Researcher: The target is the cytochrome c-type biogenesis protein H Ig-like domain-containing protein from Nitrospirales.

Target sequence: MPSLKVFGMGAGIILLGGIASYFGLAHGCSKPPTPGNIAGIIAVDPGLADKVNPSATLFIIARKSDVPFGPPLAVQRIQSPEFPFAYTLSGEDVMRPGTPFQGKITVKAKLDADGTVGTQPGDLEGQYGKNPATVGQTEAVDITLNTLH

Starting minibinder: SLNRLYYEEGPPELGGEIYRGLFEHREGEEPDREIMERAVALMSRETYEAIRASFLAYVRDAVSEEERRVWRRKLEMLEELWRAKQ

Backbone model:
């Protein structure tokens, strides 16, 4: 499974003077920084368990903490999740490819019965209690869906 | 599309059409001055400062020089129109 952010870590590559020259010309100096990630568990408040629609869509949403408006930094969409749900957000999840996934972010989750990102009656949501998170932190970014709309 | 995201999270005084118009980016397109004028007419100072902060961040985080120039032009237009309103 390519969970690697490392793009073919040039490592196996080798050895030939041509290969080294090729990588030096194309990739050795110009590789993007390896983006960090955040990870955690999303759970449903036990008092709201009966409100979980089995066909619902889970959205995991990260915003830069210093960008109050505009599109989110990153979004993951999961159809019919099972809870507790383990997740990782990384540079692969940014809405605009090439956007840095770094720094302080706010992380929240919404469980939406009709698959729209907007808040609707019957949606569940929650956020990381220690927002903002820092990309690359070792502390789990856990979220409890504890608000019913 | 995910554009409805912006409608729910935008400043209430702007409405979805104006809010979305502020943040849409199209290759080669100049900022929509009419949308910006409508937005500025409705903005409180608090909303203006938050939108301005977001535009500044988009300049900082632009993925190309063309994108950076677009956001810089949006920022300049926003600031110009805000000053004229005062």
């Amino acid at each position: 499974m390519p969970s690697l952010k490392v793009f073919g870590m040039g490592a196996g590559i080798i050895l030939l003077g041509g290969i080294a020259s090729y990588f030096g010309l194309a990739h050795g100096c110009s590789k993007p920084p390896t983006p960090g990630n955040i990870a955690g568990i999303i759970a449903v408040d036990p008092g709201l368990a009966d409100k979980v629609n089995p066909s619902a869509t889970l959205f995991i949403i990260a915003r830069k903490s210093d960008v109050p408006f505009g599109p989110p930094l990153a979004v993951q969409r999961i159809q019919s999740p099972e809870f507790p749900f383990a997740y990782t957000l990384s540079g692969e999840d940014v809405m605009r490819p090439g956007t840095p996934f770094q720094g302080k972010i706010t992380v929240k989750a919404k469980l939406d019965a009709d698959g729209t990102v907007g808040t609707q009656p019957g949606d569940l949501e929650g956020q990381y209690g220690k927002n903002p998170a820092t990309v690359g932190q070792t502390e789990a970014v856990d979220i409890t869906l504890n608000t019913l709309h | 599309s995910l554009n409805r995201l912006y409608y729910e999270e935008g400043p209430p005084e702007l409405g979805g059409e104006i809010y979305r118009g502020l943040f849409e980016h199209r290759e080669g397109e100049e900022p929509d001055r009419e949308i910006m004028e409508r937005a500025v007419a409705l903005m409180s100072r608090e909303t203006y400062e938050a939108i301005r902060a977001s535009f500044l961040a988009y300049v900082r985080d632009a993925v190309s020089e063309e994108e950076r120039r677009v956001w810089r032009r949006k920022l300049e237009m926003l600031e110009e129109l805000w000053r004229a309103k005062q």

Modeller: Every structure and binding outcome here is a computer prediction, not a measurement.

Researcher: Is the Y19Q, V63Q design worse at binding than the starting template?

Modeller: Yes, it is predicted to be worse. Binder Y19 rests against target F69 and hydrogen-bonds to the target's G70 backbone, while Q19 makes no lasting contact. Binder Q63 gains a hydrogen bond to the target's G98 backbone, apparently too little compensation.

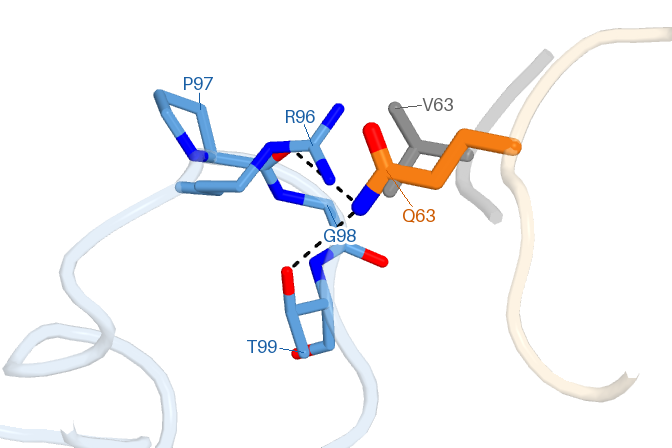
V63Q beside target R96 to T99, with the old side chain gray, the new one orange and target residues blue. The close-ups each come from a single predicted structure, whose polar contacts are dashed; the description keeps to bonds found in a majority of the models.

Researcher: What do R60Y and D61F do to binding?

Modeller: They greatly weaken predicted binding, leaving no reliable pose. In the template, binder R60 forms a salt bridge with target D66, and binder D61 grazes target K64. Two aromatic rings may suit this charged patch poorly.

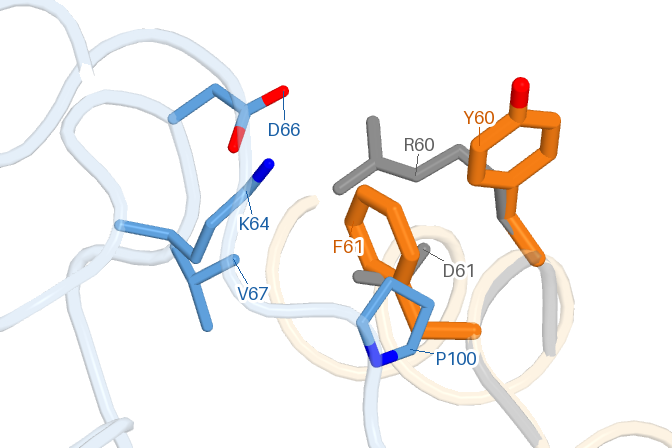
R60Y and D61F laid onto the template's pose, near target K64, D66, V67 and P100.

Researcher: Do E8F and F23V give better affinity than the template has?

Modeller: No, far poorer predicted affinity, and the binder cannot be placed with certainty. Binder E8 originally lies against target G118 and T119, and binder F23 covers target F69, G70 and P71. Valine probably cannot fill the ring's space, though either mutation could contribute.

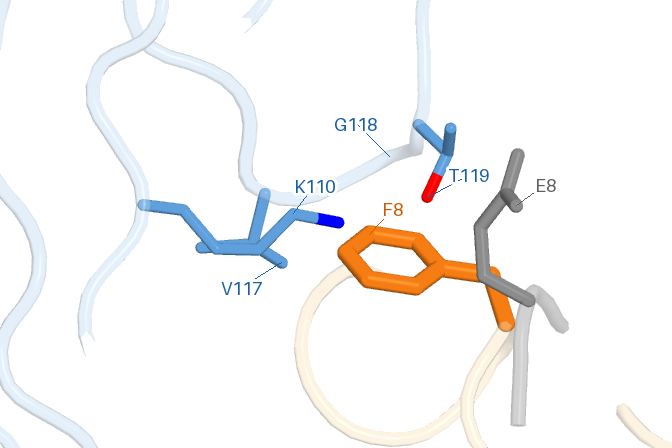
E8F near target K110, V117, G118 and T119.

Researcher: So if I introduce Y6V and S54W, does binding go down?

Modeller: Yes, predicted binding drops sharply, with no dependable pose. Binder Y6 normally lies along target G70 to P72, while the binder's small S54 hydrogen-bonds to the target's F69 backbone. The pair plausibly opens a gap in one place and crowds another.

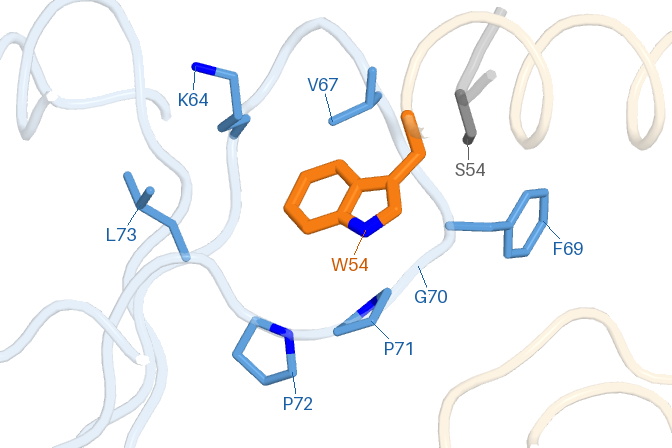
S54W amid target K64, V67 and F69 to L73.

Researcher: With A50M and A57R, would the binder hold on more firmly?

Modeller: No, less firmly in the prediction. Binder M50 touches target P68 and F69 as alanine does. Binder R57 still meets target V67, and adds a salt bridge and a backbone hydrogen bond with target D66. These gains leave the decline unexplained.

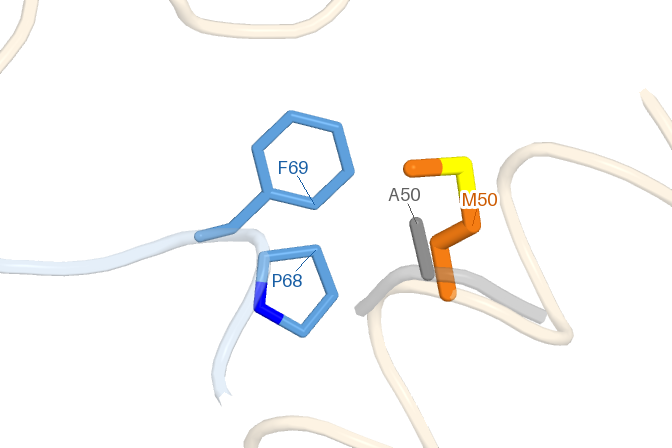
A50M beside target P68 and F69.

Researcher: Following L5I and P11K, how does the design compare with the template?

Modeller: It is predicted to bind worse. Binder I5 gains hydrophobic contact with target F59 and I61, but the lysine only brushes target F69, where the proline sits snugly. That loss may outweigh the gain.

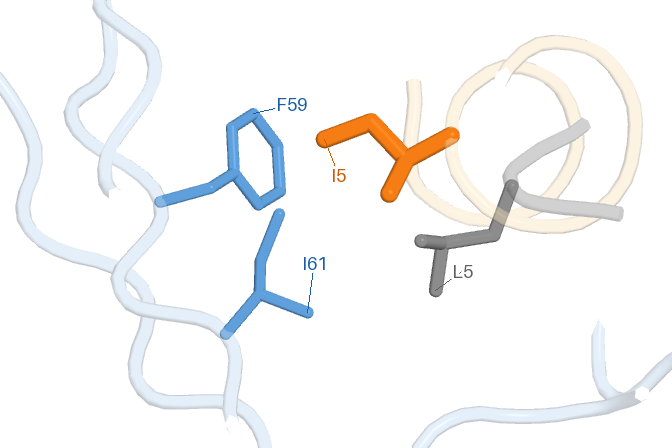
L5I near target F59 and I61, with the old binder laid onto the new pose.

Researcher: Is the A50G, S54H design a worse binder than the template?

Modeller: Yes, far worse by prediction, with no trustworthy placement. Both original residues sit in the binder's fourth helix, against target F69. Glycine removes a contacting methyl and may loosen the helix, while histidine may be too large for the serine's place.

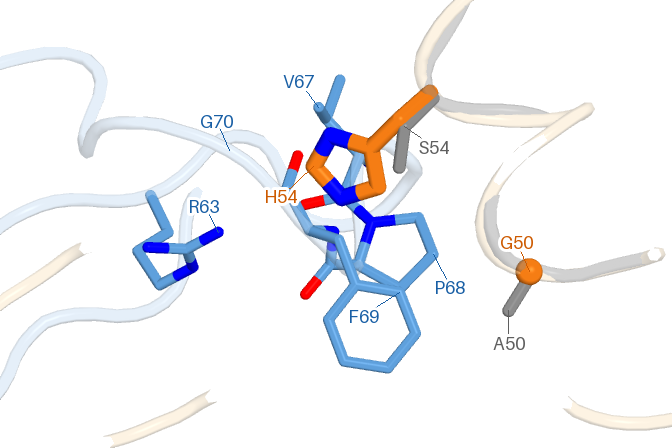
A50G and S54H laid onto the template's pose, near target R63 and V67 to G70.

Researcher: What do Y7W and Y58F do to binding?

Modeller: They strengthen predicted binding, and this design becomes the template. Binder Y58 hydrogen-bonds to the target's P71 backbone and leans on target R96; F58 instead nestles against target V67 and P71, nonpolar neighbours that may prefer a ring without a hydroxyl. Binder position 7 has no stable contact either way, but the two effects cannot be separated.

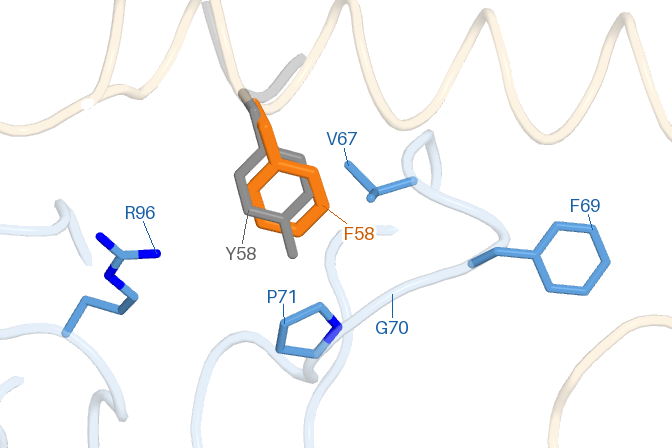
Y58F among target V67, F69, G70, P71 and R96.

Researcher: Do Y19W and E67Y improve affinity over this new template?

Modeller: No, computed affinity is much poorer. Binder W19 still meets target F69 but loses the hydrogen bond to target G70. Binder Y67 replaces a salt bridge to target R96 with packing and a hydrogen bond. Either lost polar interaction could matter.

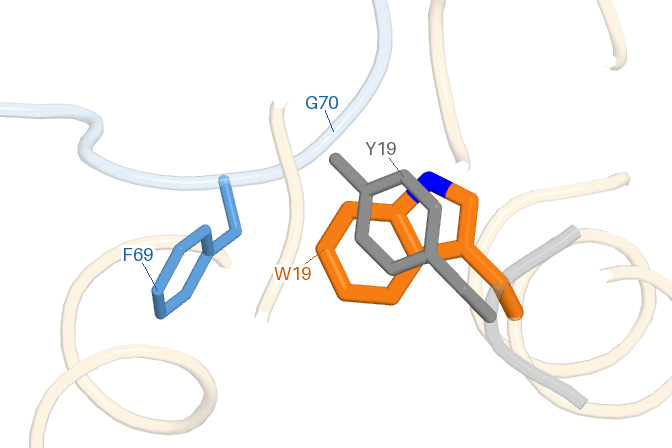
Y19W beside target F69 and G70.

Researcher: If I introduce Y19Q with V63S, does binding go down?

Modeller: Yes, it drops in the prediction. Binder Q19 again lets go of target F69 and G70, while binder S63 keeps target G98 but loses target T99. Every design replacing Y19 falls behind, suggesting that its ring and hydroxyl are useful together.

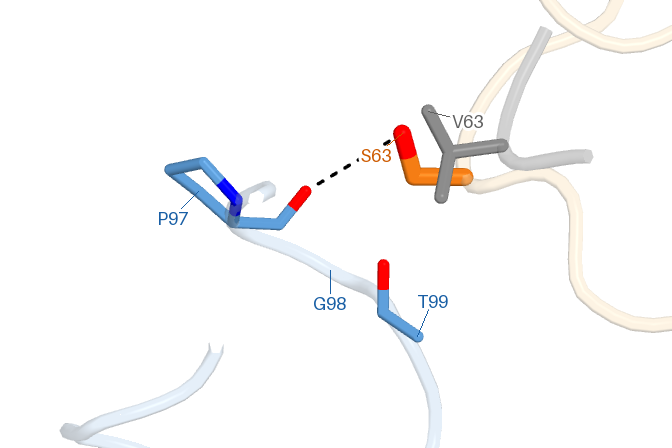
V63S beside target P97, G98 and T99.

Researcher: Would L2P with F23V give a firmer hold?

Modeller: No, the modelled hold is looser. Binder P2 gives up leucine's contacts with target V75 and M95. Binder V23 reaches only target G70, losing target F69 and P71, which fits the idea that spanning this loop takes a broad ring.

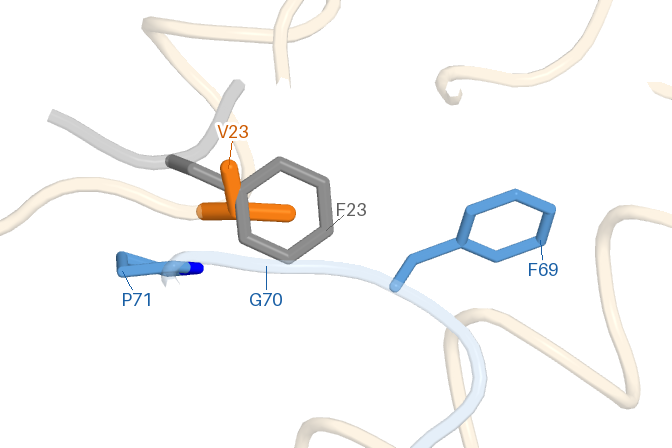
F23V beside target F69, G70 and P71.

Researcher: After R4W and E8L, how does binding compare?

Modeller: It is predicted to be comparable, so the template stays. The pose shifts and binder W4 settles against target M95, while binder L8 loses glutamate's contacts with target G118 and T119. Gains and losses may cancel.

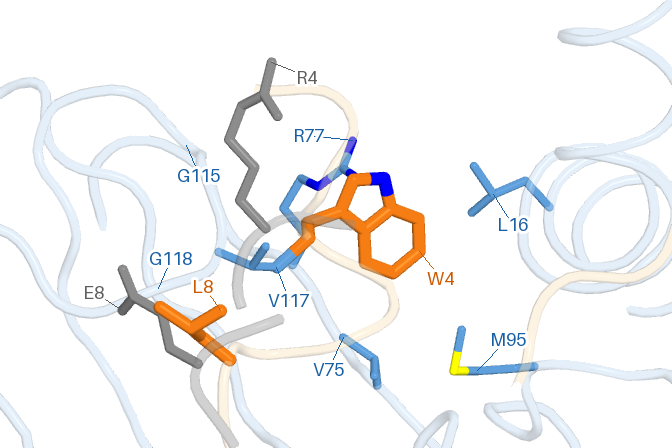
R4W and E8L near target M95, V117 and G118, with the old binder laid onto the new pose.

Researcher: Is the E8D, V70D design worse at binding than the template?

Modeller: No, it is predicted to be equivalent, and is not kept. Binder D8 preserves glutamate's contacts and adds a hydrogen bond to target T119, without evident benefit. Binder position 70 makes no persistent contact before or after.

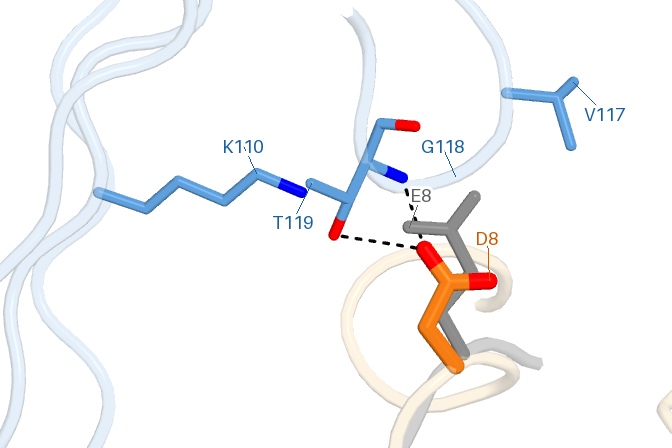
E8D near target K110, V117, G118 and T119.

Researcher: What do R4N and E8M do to binding?

Modeller: Nothing notable; predicted binding holds steady and the template is unchanged. In a shifted pose, binder N4 meets target V117, and binder M8 keeps target G118 without the hydrogen bond to the target's T119 backbone. That bond seems dispensable.

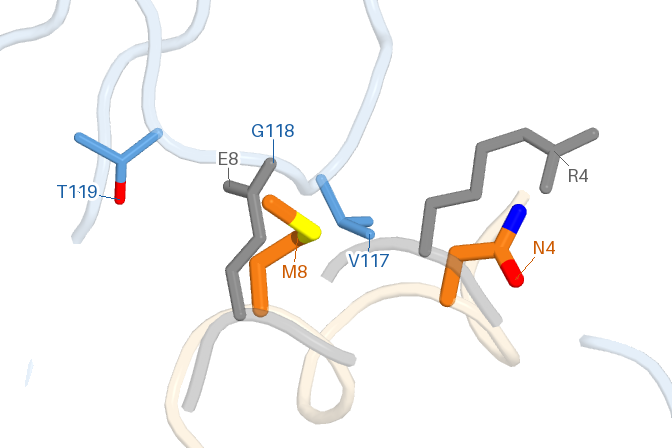
R4N and E8M near target V117 to T119, with the old binder laid onto the new pose.

Researcher: Do R4Y and S54K give better affinity?

Modeller: No, expected affinity is far poorer, and no convincing pose emerges. Binder R4 only skims target V117 and G118, whereas binder S54 sits tight against target F69. Tryptophan, histidine and lysine in its place all accompany a lost pose, suggesting crowding, although each comes with a second mutation.

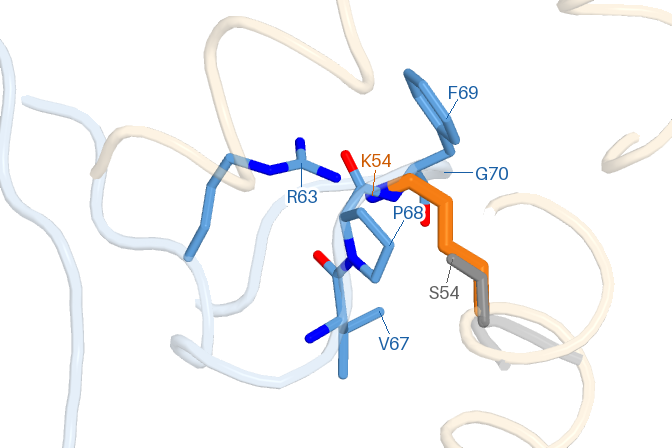
S54K laid onto the template's pose, near target R63 and V67 to G70.

Researcher: So if I introduce L2P and V63L, does binding go down?

Modeller: No, predicted binding goes up, and both mutations are kept. Binder L63 contacts target R96 and G98, where valine meets target G98 and T99, and binder D61 gains a salt bridge with target K64. Binder P2 again loses leucine's contacts, so the longer reach of L63 is a plausible cause, though no design isolates it.

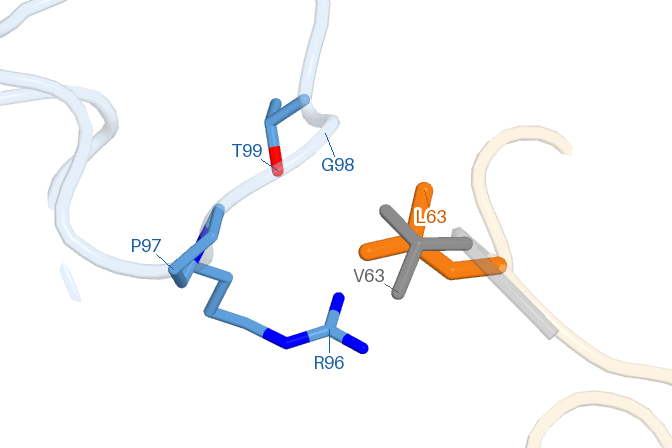
V63L beside target R96, P97, G98 and T99.

Researcher: Which design is best overall?

Modeller: The one carrying L2P, Y7W, Y58F and V63L. It is predicted to bind far better than the start, with a confidently modelled interface.

Its sequence: SPNRLYWEEGPPELGGEIYRGLFEHREGEEPDREIMERAVALMSRETYEAIRASFLAFVRDALSEEERRVWRRKLEMLEELWRAKQ

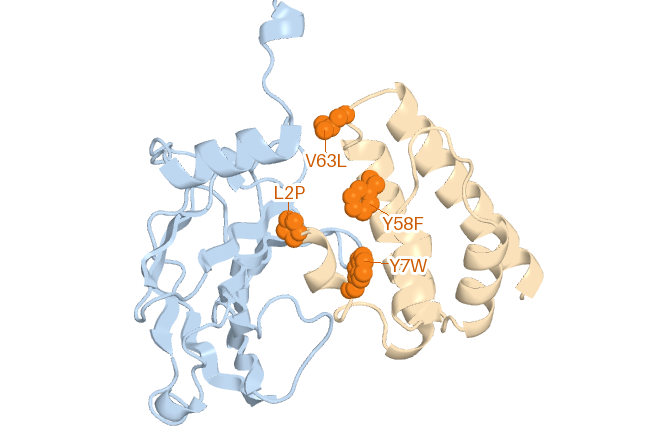
The final complex, with the target pale blue, the binder pale orange and side chains that differ from the start as orange spheres.

Researcher: What does this target want from a binder?

Modeller: The predictions favor a close, largely nonpolar fit around the target's V67 to P72 loop, especially F69. The binder supplies aromatic rings at Y6, Y19, F23 and F58, with further packing from P11, A50, I51 and A57. Binder Y19 and the small S54 also hydrogen-bond to that loop's backbone.

Around this core, they favor leucine at binder position 63 and complementary charges: binder E9, R60, D61 and E67 pair with target K108, D66, K64 and R96, respectively. Binder positions 4 and 8 accept several side chains.

Since the mutations come in pairs, single-position lessons remain inferences. Still, the predictions argue against enlarging binder S54, shrinking F23, replacing Y19, or exchanging R60, D61 and E67 for aromatics.